A minibinder against a Nonomuraea DUF3168 protein

The starting design is an 82-residue minibinder that lays three helices across the strands and neighbouring loops of its target, a DUF3168 domain-containing protein from Nonomuraea. All structures and outcomes here are computed predictions, not laboratory measurements.

Target: MTWLDSRPLVNAIIAVVDAALPNTIGVYWGGAPQGVAVPYAVLYPDVGMESPADRSLSDDVPNDLLFQVTSVGSTAEQAVLVADKVAAALLDAVPAVAGRRVRPIRHEGSQPVRRDDVSTELFFATAQFLARSEAA

Starting design: NRAIRRLRRQIRFTQRQLAFLELYKRNGGDGGDDERYAQVRYFVNLRRSKGATPEQAYRAYERYALDQLEWLRRQLRRELRQ

Predicted structure:
Amino acid sequence: MTWLDSRPLVNAIIAVVDAALPNTIGVYWGGAPQGVAVPYAVLYPDVGMESPADRSLSDDVPNDLLFQVTSVGSTAEQAVLVADKVAAALLDAVPAVAGRRVRPIRHEGSQPVRRDDVSTELFFATAQFLARSEAA
Amino acid sequence: NRAIRRLRRQIRFTQRQLAFLELYKRNGGDGGDDERYAQVRYFVNLRRSKGATPEQAYRAYERYALDQLEWLRRQLRRELRQ
Repeated sequence: MTWLDSRPLVNAIIAVVDAALPNTIGVYWGGAPQGVAVPYAVLYPDVGMESPADRSLSDDVPNDLLFQVTSVGSTAEQAVLVADKVAAALLDAVPAVAGRRVRPIRHEGSQPVRRDDVSTELFFATAQFLARSEAA
Repeated sequence: NRAIRRLRRQIRFTQRQLAFLELYKRNGGDGGDDERYAQVRYFVNLRRSKGATPEQAYRAYERYALDQLEWLRRQLRRELRQ
């Protein structure tokens, strides 16, 4: 499997988040358009990496997708609010992907909200999730 | 033991971002639409849109990623002591 083969799973994950969030919160893949209004969330998958170290978790899981979600707000509270909504949408979600059995998405970790040192009007709340799947 | 595995995965992810930053810099900030650079590209472009030079944007991302690594490594050490 190449990094591009993860696109259907990525699209399904984006759809889960997008469906669960208010229309006023943008959800973006790999970057946000310049000038997009806060609040929003940006997803960054770990493409092209199957982790041999993760084989200890399951002998039958050849395809782990670790991804990060950066939730962006104009205050720390707004960034955390978006992050909480994203986590609520993703935790235990089972994205539908043709030809694959996707396990419930797991939360891997979160970092404290922080203000950007260049874009000082922006706050970032970052969390990591794992989407494990296998051929159905 | 699951907490340790999760932290190690997060550390590896962050280490890869730093490696991608170095490749991105060597390519003059021209990674095209290669998704390996997605996070680096987002943060660099965001900072560039606020007036940072390429070099300032690269250093700011490096600091961000190194701070993440430091925090993750502290959590890992804490878990290993339990």

On the binder's first helix, R6 and R9 form salt bridges with target E108, R16 pairs with target D46, and F13 rests against target D46, L66 and Q68. On the second, Y42 hydrogen-bonds to target Y40, while R47 and K50 pair with target D116 and E121. The third helix meets the target loop around R114.

Do the binder edits Q10R and F43E together improve, impair or maintain binding? They are predicted to improve it greatly, and this mutant becomes the working design. Binder Q10 hydrogen-bonds to the backbone of target E108, whereas the longer R10 bonds to target Q128 and the S110 backbone. Binder position 43 trades packing against target F124 for a hydrogen bond and packing with target Y44. These new polar contacts plausibly help, but neither edit can be credited alone.

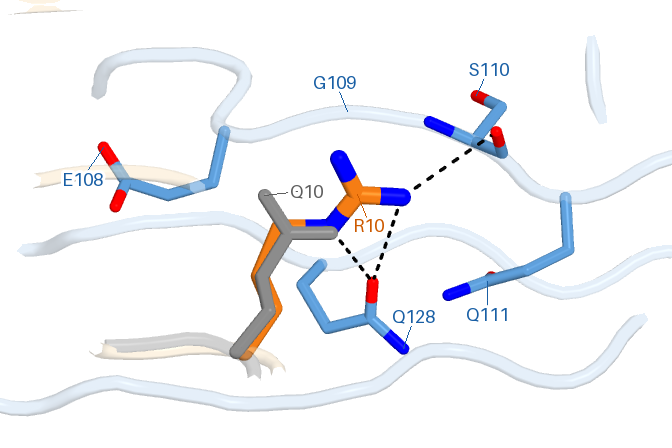
Q10R, with the old side chain in gray, the new one in orange, and target E108, G109, S110, Q111 and Q128 in blue. The close-ups each come from a single predicted structure, whose polar contacts are dashed; only those that persist from model to model count as bonds in the text.

Is the R16Y mutant a better binder than the working design? No, it is predicted to be far poorer. Tyrosine keeps the contact with target M49 but cannot form arginine's salt bridge with target D46, which suggests that the charge matters here.

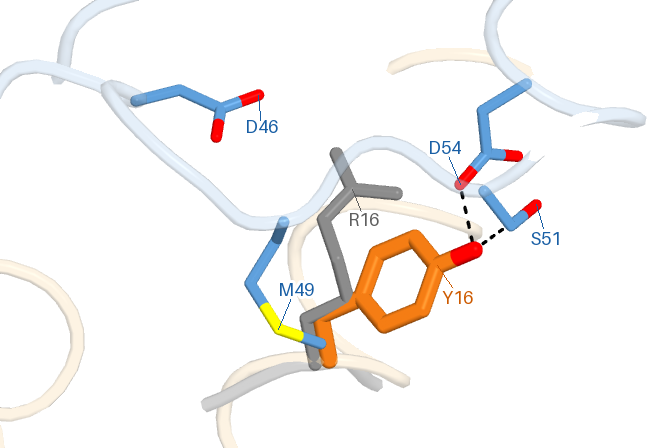
R16Y beside target D46, M49, S51 and D54.

Would you call the Y42W mutant better, worse or tied? Far worse, by prediction. Tryptophan touches more of the target, adding Y44, T70 and V72, but loses the hydrogen bond to target Y40. Binder E43 also loses its bond to target Y44. Extra packing apparently cannot make up for these polar contacts.

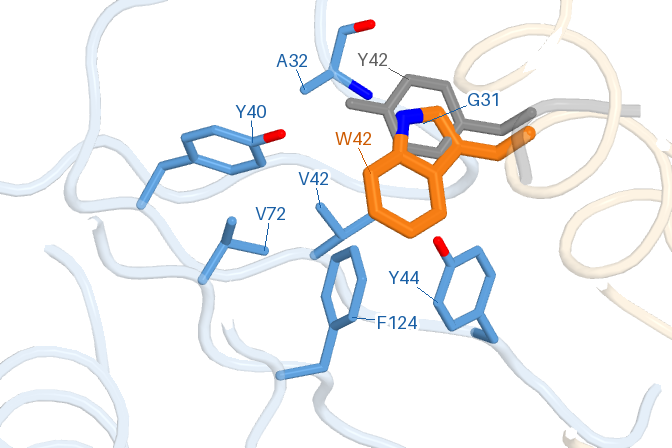
Y42W among target G31, A32, Y40, V42, Y44 and V72.

Which way does binding move with F13Y and E35D? Sharply downward in the model. Binder Y13 has the same target neighbours as F13, while the shorter D35 loses the hydrogen bond to target W29 and only grazes target V47. The cost could come from the added hydroxyl, the reduced reach or both.

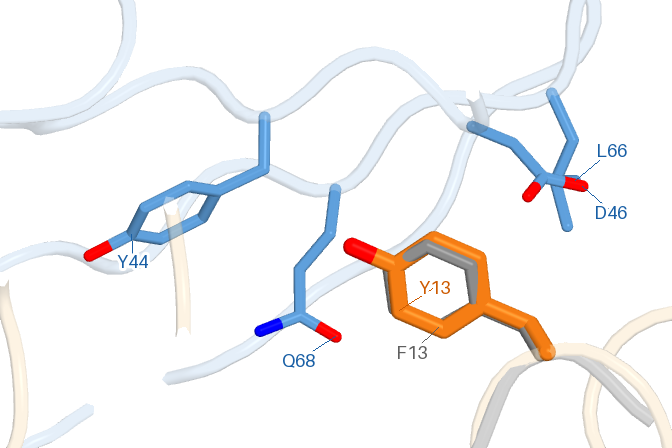
F13Y beside target Y44, D46, L66 and Q68.

Were the binder to carry Y42F and K50R, how would it fare? It is expected to do worse than the working design. Binder F42 still lies against target Y40 but has no hydroxyl to bond with it. Binder R50 keeps the salt bridge to target E121 and shifts its packing from target S119 to L122. The missing hydrogen bond fits the tryptophan result, although either edit could be responsible.

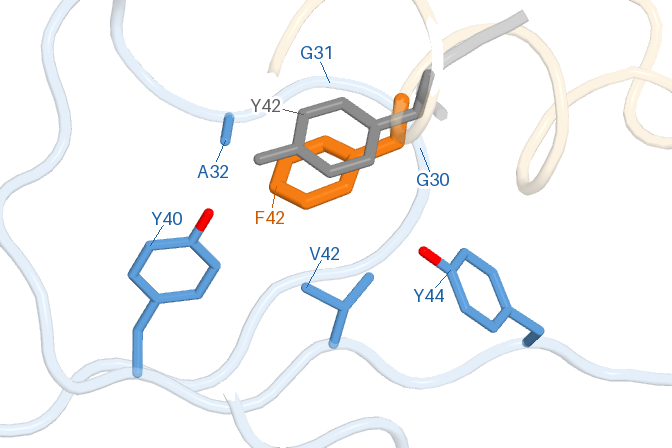
Y42F among target G31, A32, Y40, V42 and Y44.

Does A38V improve, impair or maintain binding? It is predicted to impair it. Alanine only brushes target G30 and Y44, while valine presses against G30. The contacts do not explain the decline, though valine generally suits a helix less well than alanine.

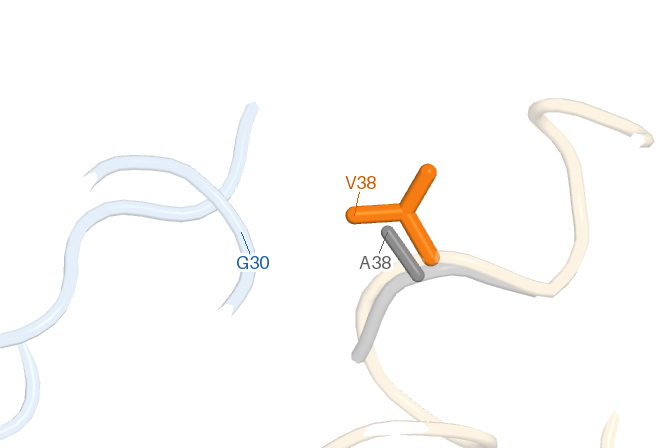
A38V next to target G30.

Does Y42M make a better binder than the working design? No, the prediction is a far poorer one. The model cannot place this mutant reliably, so its contacts are unknown. Methionine lacks both the ring that meets target G31, A32 and V42 and the hydroxyl that bonds to target Y40, and both may matter.

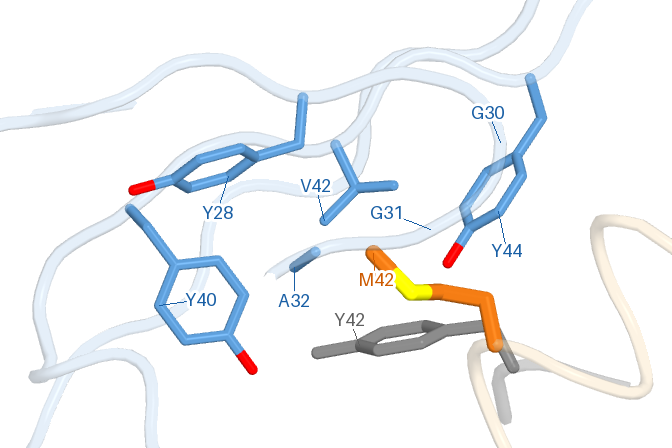
Y42M with target G31, A32, Y40, V42 and Y44.

Better, worse or tied: where does E43V belong? It is computed to be far worse. Valine cannot make glutamate's hydrogen bond to target Y44 and hardly reaches that residue. Binder R10 also loses its bond to the target S110 backbone. This suggests that a longer, hydrogen-bonding side chain suits position 43, without showing how much F43E contributes to the earlier gain.

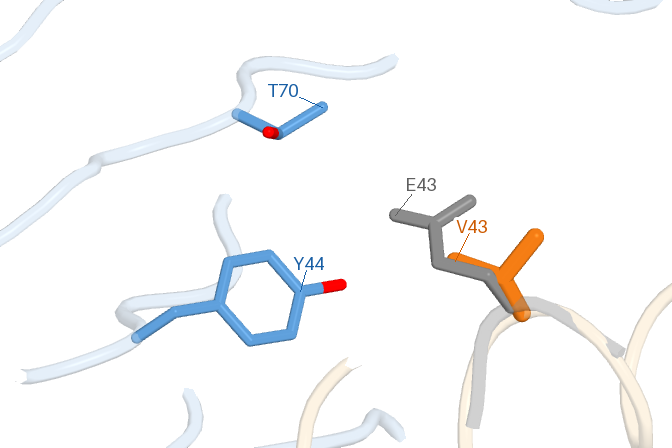
E43V near target Y44 and T70.

In which direction does R47K move binding? Downward, by prediction. Lysine keeps the salt bridge to target D116 but packs against target V118 instead of D116. Elsewhere, binder E43 loses its hydrogen bond to target Y44, and binder A60 and Y64 lose contact with target V118 and F124, respectively. Arginine's shape seems to matter along with its charge.

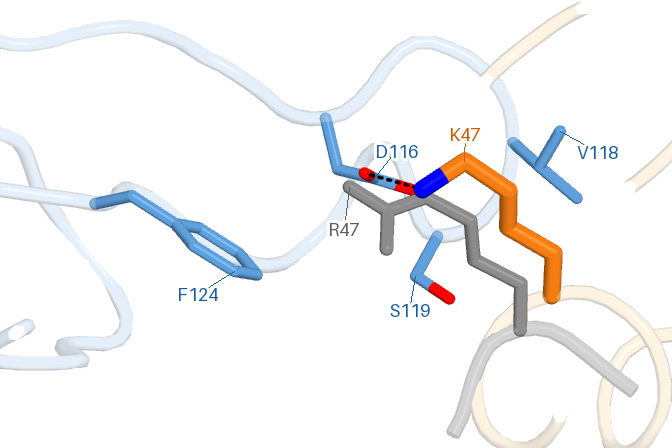
R47K beside target D116, V118, S119 and F124.

How would a binder carrying R16T fare against the working design? Far worse, the model predicts. Threonine touches target G48 but gives up both the salt bridge to target D46 and the packing against target M49. As with tyrosine, the lost charge pair is a likely cause.

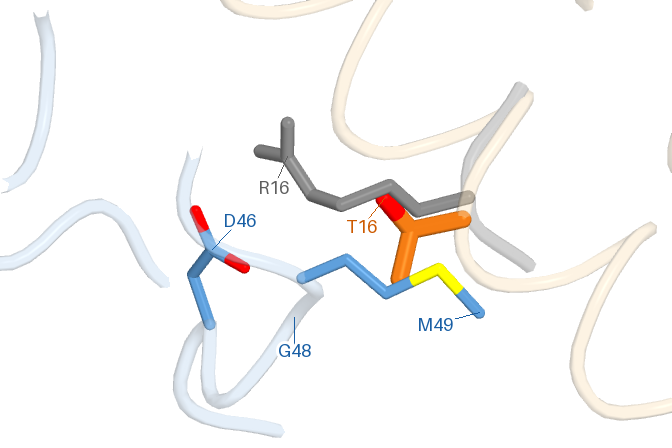
R16T near target D46, G48 and M49.

Does the binder edit Q68N improve, impair or maintain binding? It is predicted to improve it, and the edit joins the working design. Both amides rest against target Q111, while binder R47 and W71 lose packing with target D116 and S110, respectively. These contacts leave the advantage of the shorter side chain unexplained.

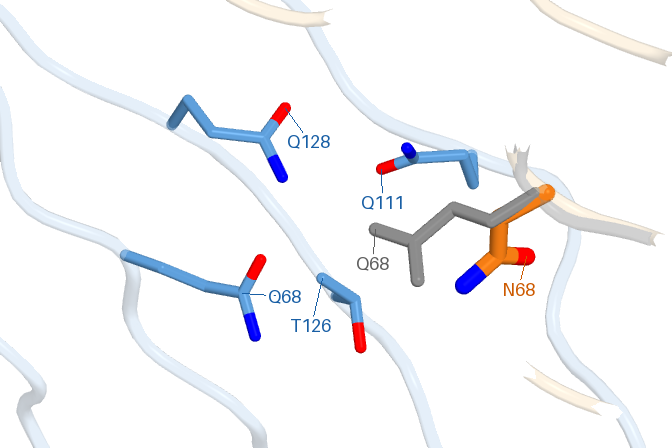
Binder Q68N with target Q68, Q111, T126 and Q128.

Is the R2E mutant a better binder than this working design? No, they are predicted to be on par, and R2 stays. Neither side chain holds a lasting contact with the target, which probably explains why reversing the charge matters so little.

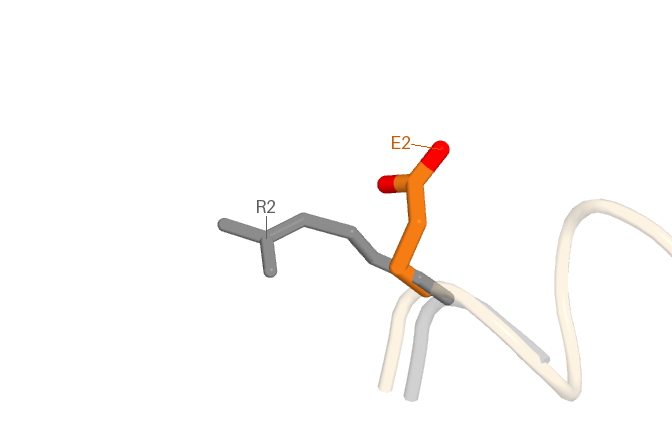
R2E, with no target residue near enough to draw.

Would you class Y64F as better, worse or tied? It is a predicted tie, so Y64 stays. Phenylalanine loses the hydrogen bond to target T126 but keeps the packing against target R114 and F124. Here the hydroxyl appears dispensable.

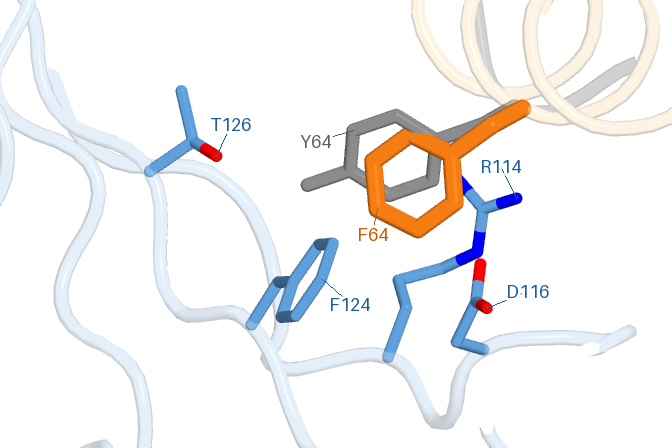
Y64F among target R114, D116, F124 and T126.

Which way does binding go with D67A? Upward in the model, and the edit enters the working design. Aspartate's salt bridge to target R114 gives way to packing and a backbone hydrogen bond with the same residue. Binder R47 shifts its packing from target V118 to D116, and binder K50 loses its salt bridge to target E121. A small side chain may let the helix fit this loop more snugly, outweighing charge pairs that must compete with water.

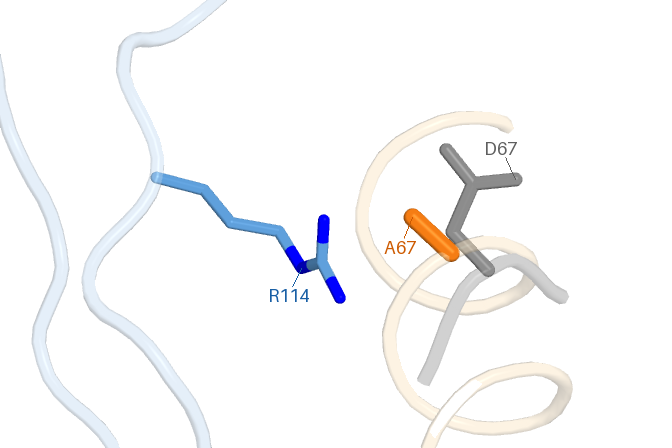
D67A next to target R114.

Were the binder to carry R47E, how would it compare? It is expected to be far worse, and no dependable bound arrangement emerges. Arginine pairs with target D116, so an acid in its place probably turns attraction into repulsion.

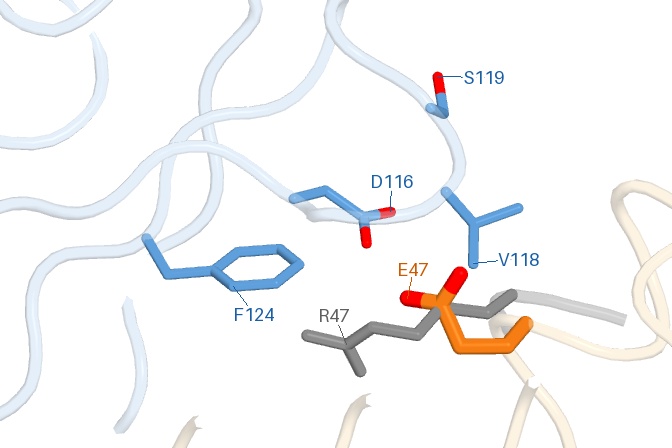
R47E with target D116, V118, S119 and F124.

With D67A now in place, does Y64F improve, impair or maintain binding? It is predicted to maintain it, and Y64 again stays. The bond to target T126 disappears while the ring remains against target R114 and F124, supporting the inference that the hydroxyl adds little.

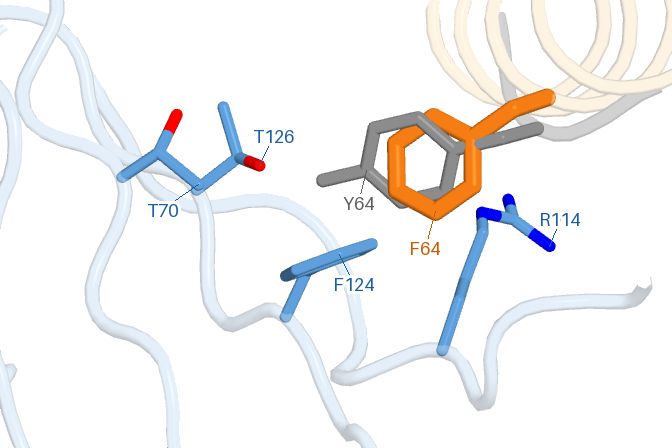
Y64F among target T70, R114, F124 and T126.

Does E35A give a better binder than the working design? No, it is modelled as a poorer one. Glutamate lies against target V47, which alanine scarcely reaches, and binder Y42 loses contact with target V42. Binder K50 regains its salt bridge to target E121, evidently without compensating. Length may matter at position 35, as the mutant containing E35D also hints.

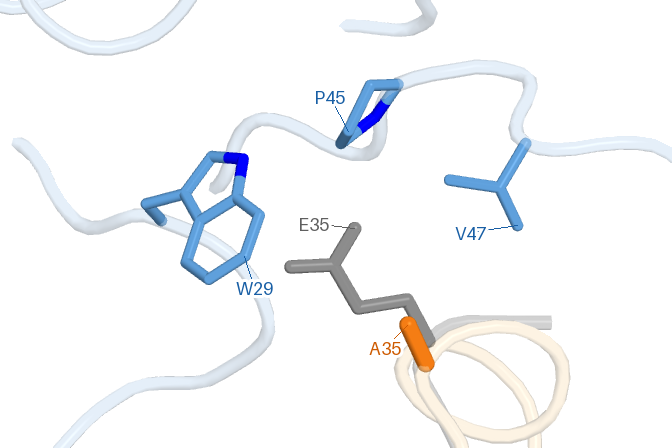
E35A near target W29, P45 and V47.

The best design overall carries Q10R, F43E, D67A and Q68N. It is predicted to bind far better than the starting design, with a confidently modelled interface.

Final design: NRAIRRLRRRIRFTQRQLAFLELYKRNGGDGGDDERYAQVRYEVNLRRSKGATPEQAYRAYERYALANLEWLRRQLRRELRQ

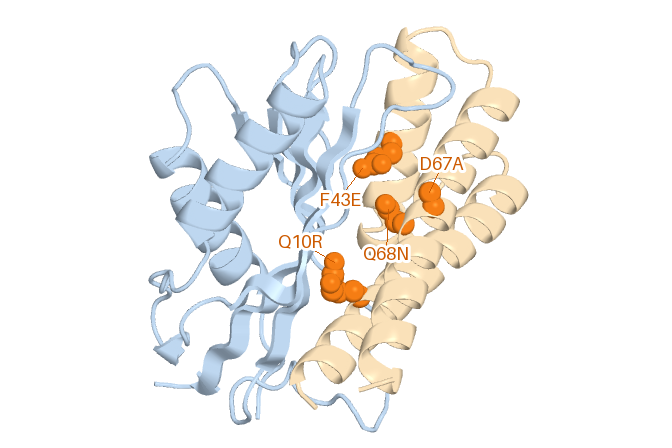
The final complex, with the target in pale blue, the binder in pale orange, and side chains that differ from the start as orange spheres.

Against this target, the predictions favor arginine at binder positions 16 and 47, facing target D46 and D116. They favor tyrosine at 42 and glutamate at 43, hydrogen-bonded to target Y40 and Y44. Arginine at 10, reaching target S110 and Q128, belongs to the favored combination but is never tested alone. Around these, the binder does best with glutamate at 35, alanine at 38 and 67, and asparagine at 68. Position 64 accepts tyrosine or phenylalanine, and position 2 tolerates either charge.

The predictions disfavor removing the positive charge at binder position 16, reversing it at 47 or even supplying it there with lysine, replacing the tyrosine at 42, shortening the glutamates at 35 and 43, and putting valine at 38. What they reward appears to be the reach and placement of particular polar groups, more than added bulk or every available salt bridge.